The target was a phosphopantetheine-binding protein from Chthoniobacter. Its site was a mostly helical surface, with a hydrophobic patch bordered by acidic side chains and exposed backbone.

Target sequence: MATQPIPQQGTLEQQLVQLVSERLLETQPGFNADSNLYDSGLDSMAIMQFLILIEEEYGVALPEGELTRQNFSTVRSVAGLVRARISPSA

Starting 69-residue minibinder: SLEGYSPFERELIELVRLMRMARASMRELEEAGASEEAKEELKEQFAKAFKEIIDENPEIHERFFKILQ

Predicted complex (target, then binder):
Amino acid sequence: MATQPIPQQGTLEQQLVQLVSERLLETQPGFNADSNLYDSGLDSMAIMQFLILIEEEYGVALPEGELTRQNFSTVRSVAGLVRARISPSA
Amino acid sequence: SLEGYSPFERELIELVRLMRMARASMRELEEAGASEEAKEELKEQFAKAFKEIIDENPEIHERFFKILQ
């Protein structure tokens, strides 16, 4: 019998790196939060899928004003957008 | 505030608007108790619209249906 221990969630960045690697893009070894997502194959369709996954996992819909090429250049940048909307007040 | 959208950003925004509209429309059909045939017809209509925005992308149909589930 395999009893799954409480899974390690990791930082938001780590969670998003895993989500990208498993569900969104074919990534190379060493892919991390600072890797350029467009060099890893990100395109408009993949960004749309990324947003759906973010909405499902975190309950967050990023506004259109944040949907810029630069904001989706790395997981770290996307994590910042998501973090701000999970906890918008300081 | 920023004024211009690049071609990339315009395409992305069109895709996201269409995707959010599709998800909202699907939710409305589900709340109304719509048949599976009606839901499939709606998915096909939105798949065609996505295809017009994203040139001939062979994966669009499968990716679109995964997104709507």

The binder's first helix lay across target Ile47, Met48, Leu51, Ile52 and Leu67. All structures were predicted, and every statement about binding was computed from them rather than measured. Each design added binder mutations to the best design so far.

## Design 1: Tyr5→Arg

Tyr5, in a binder loop, had no steady target contact. With arginine there, computed binding went up, and the mutation was kept. Arg5 hydrogen-bonded to the backbone of target Glu64 and Leu67, so its long, donor-rich side chain probably supplied a new anchor.

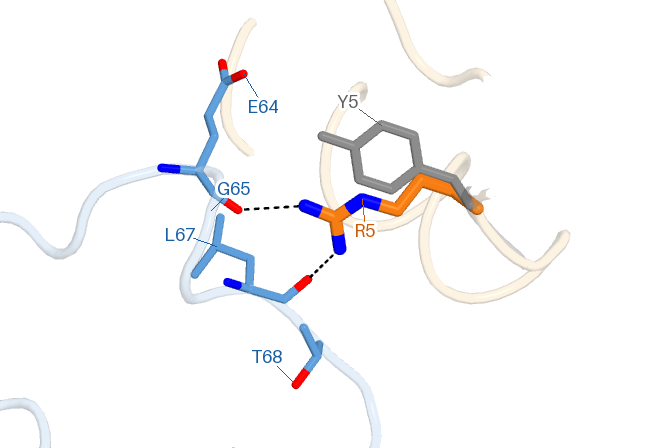
Tyr5→Arg near target Glu64 and Leu67, with the old side chain gray, the new one orange and target residues blue. Dashes in these pictures mark polar contacts in a single prediction; a bond that most other predictions lack is treated as absent in the text.

## Design 2: Arg17→Lys + Lys66→Arg

Arg17, on the first helix, formed a salt bridge with target Glu64, while third-helix Lys66 had no lasting contact. The pair was predicted to weaken binding and was dropped. Lys17 still touched Glu64, and Arg66 found no partner. The likely cost was the salt bridge, lost despite the conserved charge.

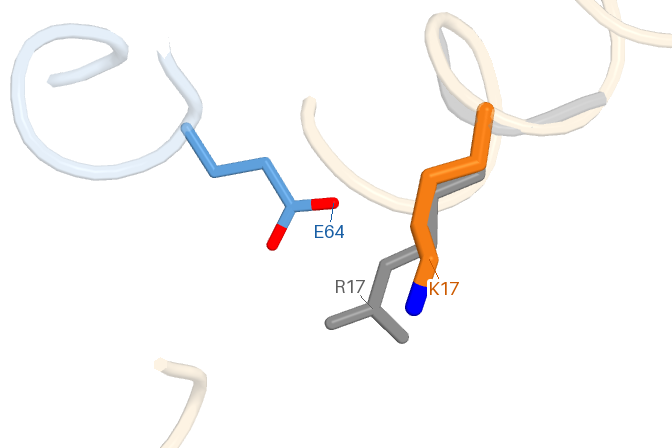
Arg17→Lys beside target Glu64.

## Design 3: Phe50→Trp

Phe50, on the second helix, rested against target Met48. Computed binding went down, so phenylalanine stayed. Trp50 reached both Met45 and Met48, but binder Phe8 and Leu15 lost contacts, suggesting that the larger ring disturbed the first helix's seating.

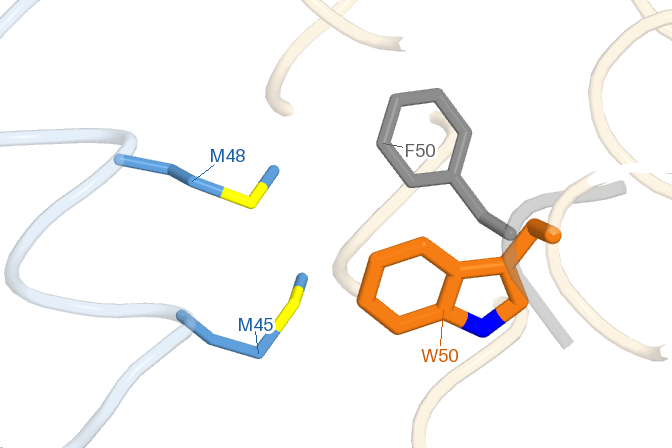
Phe50→Trp with target Met45 and Met48.

## Design 4: Leu12→Asn

Leu12, on the first helix, nestled among target Ser44, Ile47 and Leu67. Computed binding fell sharply, and the mutation was discarded. The complex could not be modelled reliably, but a polar amide presumably suited this largely hydrophobic spot poorly.

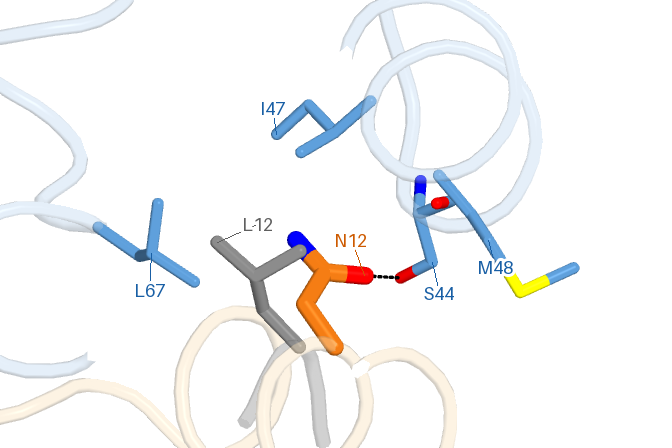
Leu12→Asn with target Ser44, Ile47 and Leu67.

## Design 5: Arg17→Tyr + Ile54→Leu

Arg17 paired with target Glu64, and Ile54, in a binder loop, grazed target Ser44 and Met45. This design lowered computed binding and was set aside. Leu54 settled against Met45, but Tyr17 held no contact, and binder Glu11 lost its hydrogen bond to Ser44. The losses apparently outweighed the added packing.

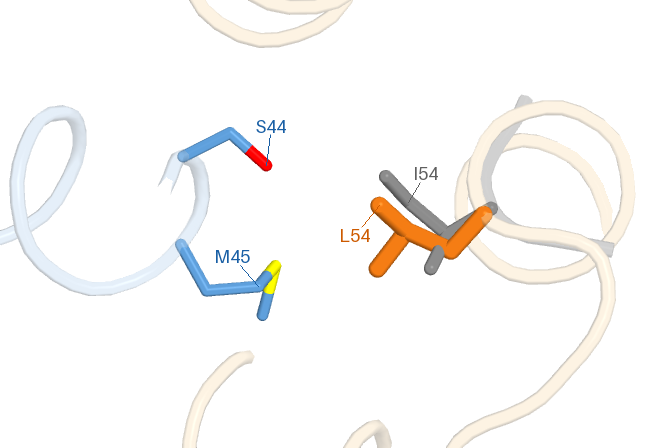
Ile54→Leu near target Ser44 and Met45.

## Design 6: Leu12→Gly + Arg17→Gln + Phe50→Tyr

Leu12 touched target Ser44, Ile47 and Leu67, Arg17 bridged to target Glu64, and Phe50 met target Met48. The trio was predicted to weaken binding greatly and was rejected. No dependable binding arrangement emerged. Removing the leucine side chain was a plausible cause, though its effect was not isolated.

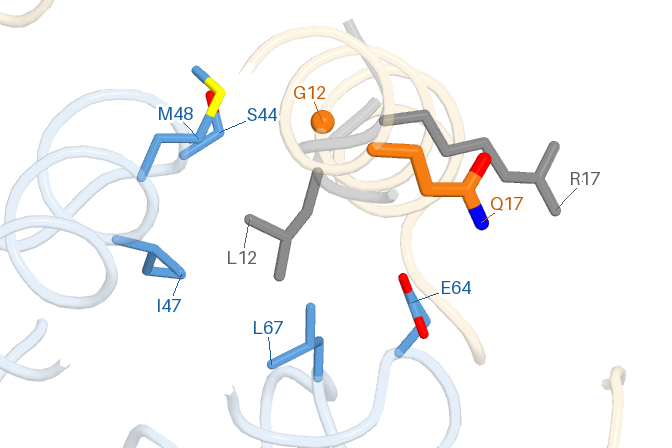
Leu12→Gly + Arg17→Gln with target Ile47, Glu64 and Leu67.

## Design 7: Glu11→Asp + Arg63→Lys

First-helix Glu11 hydrogen-bonded to target Ser44, while third-helix Arg63 bridged to target Asp43 and touched target Met45. Computed binding declined, and neither mutation was kept. Lys63 preserved arginine's contacts, whereas Asp11 lost Ser44, probably because it was too short.

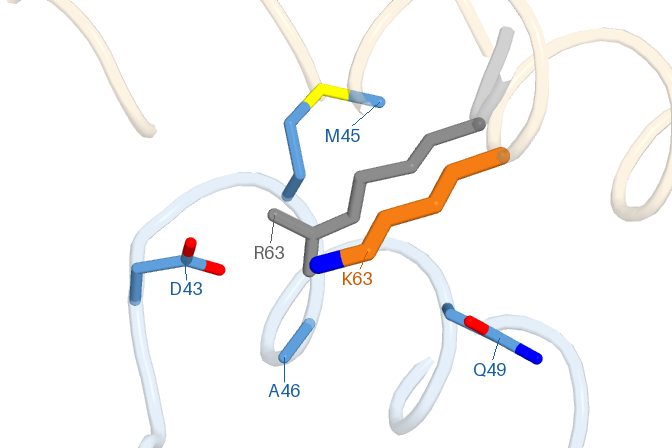
Arg63→Lys near target Asp43 and Met45.

## Design 8: Arg5→Tyr + Arg23→Tyr

Arg5 held the target backbone, and first-helix Arg23 lay against target Ile52. Computed binding dropped steeply, so both arginines remained. Tyr5 only brushed target Gly65, and Tyr23 had no stable partner. Undoing the first design's hydrogen bonds likely explained part of the loss.

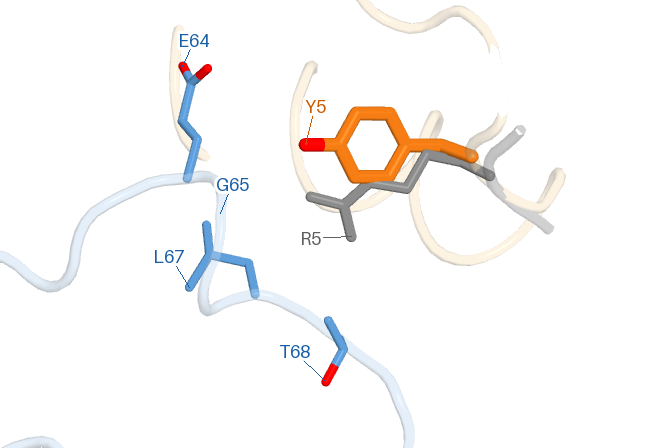
Arg5→Tyr near target Glu64, Gly65 and Leu67.

## Design 9: Met19→Ile + Glu28→Ala + Ile60→Lys

On the first helix, Met19 touched target Met48 and Ile52, while Glu28 had no partner. Third-helix Ile60 touched target Met45. The combination was predicted to strengthen binding and was carried forward. Ile19 and Lys60 retained those contacts, Ala28 added none, and binder Phe50 lost Met48. Lysine's charge near target Asp43 may have helped, but no single mutation could be credited.

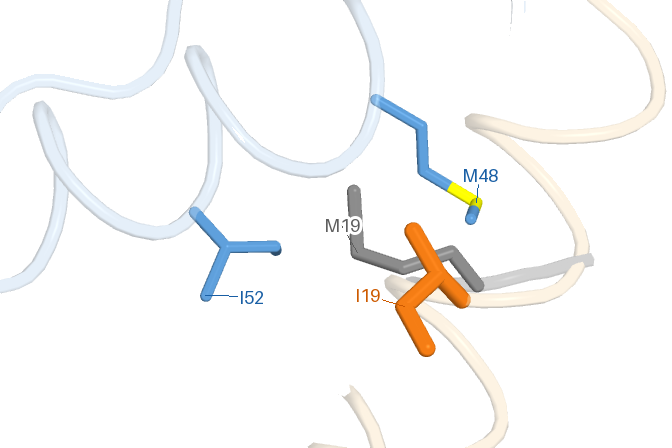
Met19→Ile beside target Met48 and Ile52.

## Design 10: Glu11→Gln + Leu12→Trp

Both original residues contacted target Ser44, and Leu12 also met target Ile47 and Leu67. Computed binding went far down, and the pair was abandoned. The binder could not be placed with confidence. Tryptophan may have been too bulky, although Gln11 could also have contributed.

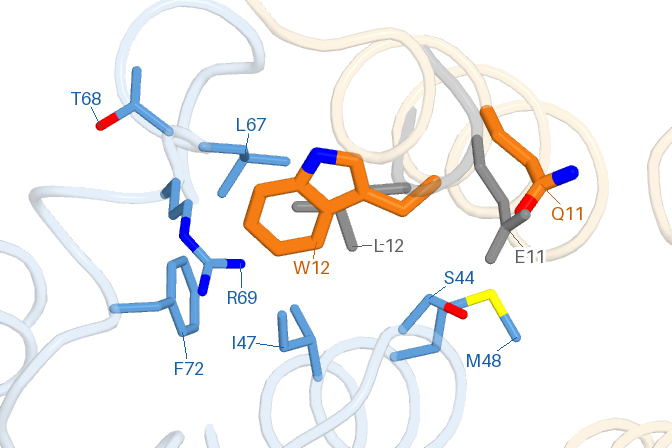
Glu11→Gln + Leu12→Trp with target Ser44, Ile47 and Leu67.

## Design 11: Glu44→Ala

Binder Glu44, on the second helix, did not engage the target. Computed binding was essentially unchanged, and glutamate stayed. Ala44 made no contact either, and a new contact between binder Leu15 and target Met48 brought no evident benefit.

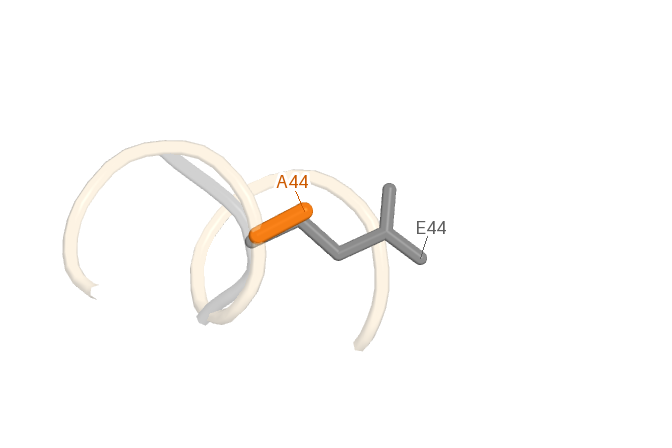
Glu44→Ala, with no target residue close enough to draw.

## Design 12: Phe8→Gln + Phe50→Ile

First-helix Phe8 lay against target Tyr38, Asp43, Ser44, Ile47 and Arg69, while binder Phe50 now touched target Met45. The mutations were predicted to weaken binding and were not retained. Neither replacement held a contact, and binder Glu11 and Leu12 lost interactions too. The rings probably helped seat the binder.

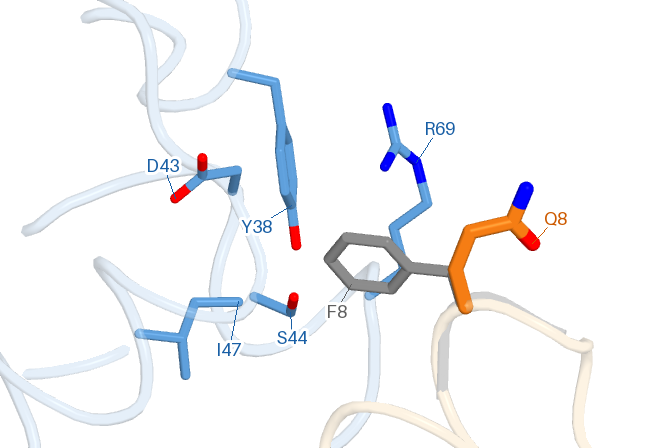
Phe8→Gln near target Tyr38, Ile47 and Arg69.

## Design 13: Arg20→Thr + Ile54→Trp

First-helix Arg20 formed a salt bridge with target Glu55 and hydrogen-bonded to the backbone of target Leu62. Ile54 skimmed target Ser44. Computed binding went down, and both mutations were dropped. Trp54 gained target Met45, but Thr20 lost both polar links, likely lacking the reach and charge.

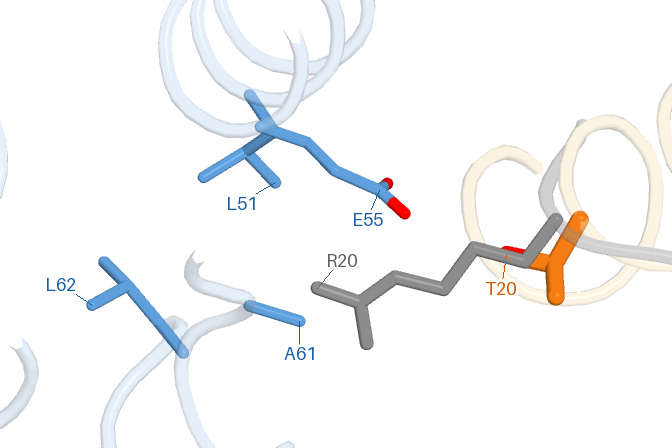
Arg20→Thr near target Glu55 and Leu62.

## Design 14: Ala47→Leu + Asn57→Asp

Neither binder Ala47, on the second helix, nor Asn57, in a loop, steadily touched the target. Computed binding rose, and this became the best design so far. The new residues also lacked target contacts, leaving the gain unexplained. A steadier binder fold was one possibility.

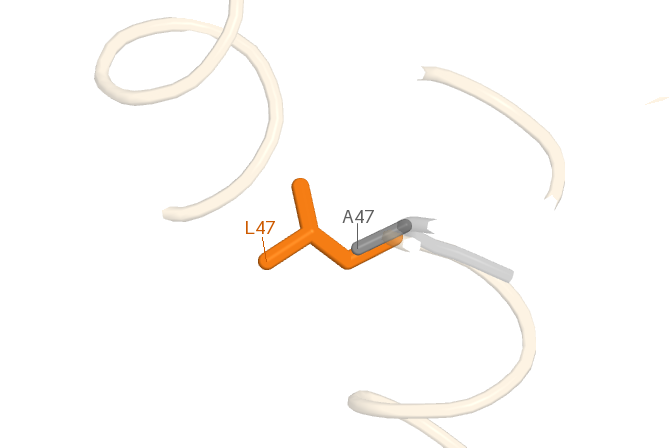
Ala47→Leu, with no target residue near enough to show.

## Design 15: Arg20→Leu

Arg20 still linked target Glu55 and Leu62. Leucine was predicted to weaken binding and was rejected. It made no lasting contact, and binder Arg17 and Ile19 lost packing. As with threonine, a shorter, uncharged side chain seemed unable to replace arginine.

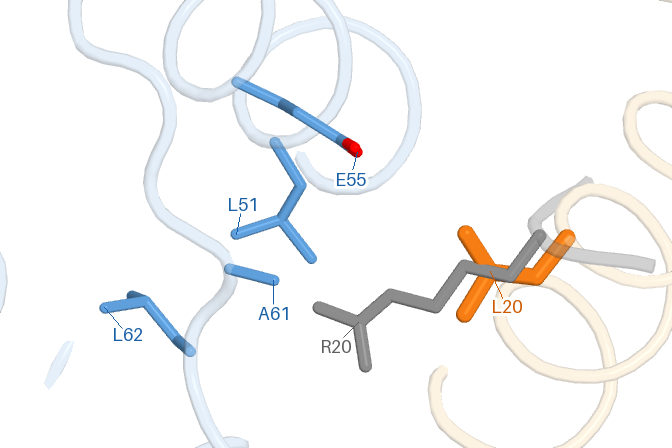
Arg20→Leu near target Glu55 and Leu62.

## Design 16: Glu14→Leu

Glu14 sat on the first helix without a target partner. Computed binding held about level, and the mutation was not adopted. Leu14 was equally unengaged, so its hydrophobic surface probably had nothing on the target to cover.

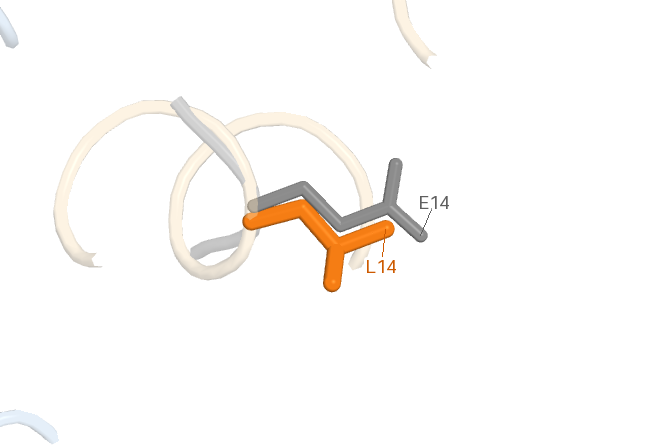
Glu14→Leu, with no target residue within drawing range.

## Design 17: Glu41→Ala + Glu62→Arg + Phe65→Leu

Binder Glu41, on the second helix, and Glu62 and Phe65, on the third, had no persistent target contacts. Computed binding hardly moved, so the best design so far stood. The replacements also stayed off the interface, and binder Leu15's loss of target Met45 appeared tolerable.

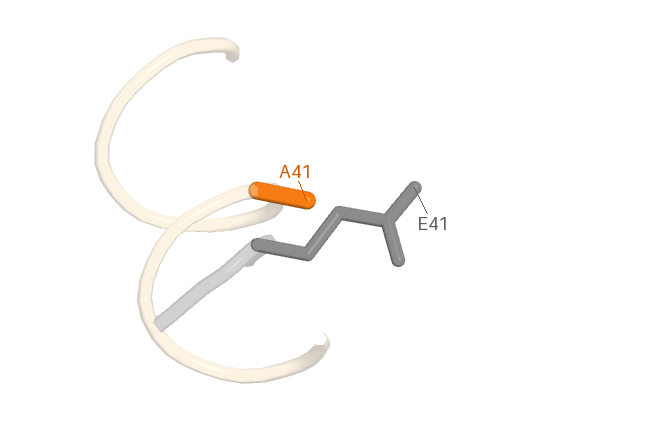
Glu41→Ala, with no target residue close enough to appear.

## Design 18: Leu15→Ile

First-helix Leu15 touched target Ser44, Met45 and Met48. Computed binding stayed about the same, and leucine remained. Ile15 kept those partners, and binder Val16 gained Met48, suggesting that either isomer fitted.

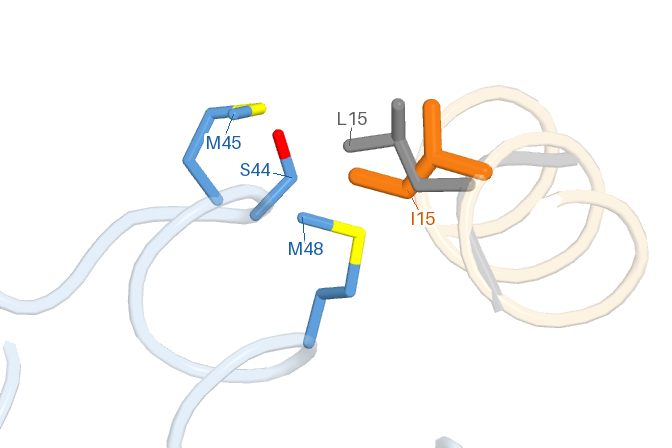
Leu15→Ile beside target Ser44, Met45 and Met48.

## The best design and what the predictions favored

Design 14 was best overall, with a confidently modelled interface and computed binding far above the start. It carried Tyr5→Arg + Met19→Ile + Glu28→Ala + Ala47→Leu + Asn57→Asp + Ile60→Lys.

Final sequence: SLEGRSPFERELIELVRLIRMARASMRALEEAGASEEAKEELKEQFLKAFKEIIDEDPEKHERFFKILQ

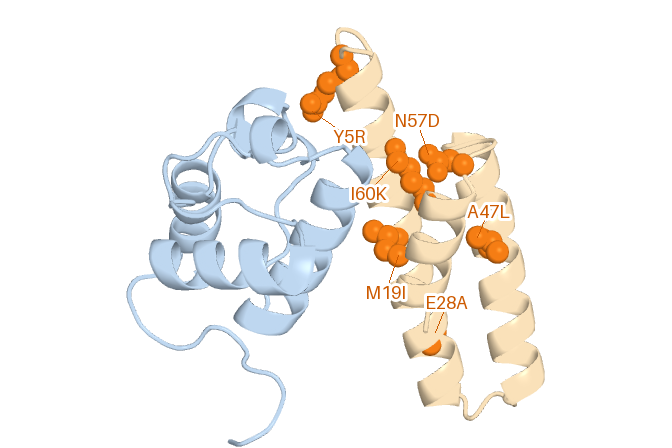
The final complex, with the target pale blue, the binder pale orange and side chains that differ from the start as orange spheres.

The predictions favored a first helix with a closely fitted hydrophobic face: aromatic Phe8 against target Tyr38 and Ile47, medium-sized Leu12 against target Ile47 and Leu67, and aliphatic residues at binder positions 15, 16 and 19 over the rest of the patch.

Around that face, they favored long polar side chains. Binder Arg5 reached the target backbone, Glu11 met target Ser44, and Arg17, Arg20, Arg23 and Lys60 formed salt bridges with target Glu64, Glu55, Glu56 and Asp43, respectively.

The predictions argued against polar, tiny or bulky replacements for binder Leu12, tryptophan at position 50, and replacing the first helix's interface arginines or shortening Glu11, although several of these mutations were tested only in combination. Keeping a charge or adding a hydrophobic contact did not help computed binding when existing polar links were lost.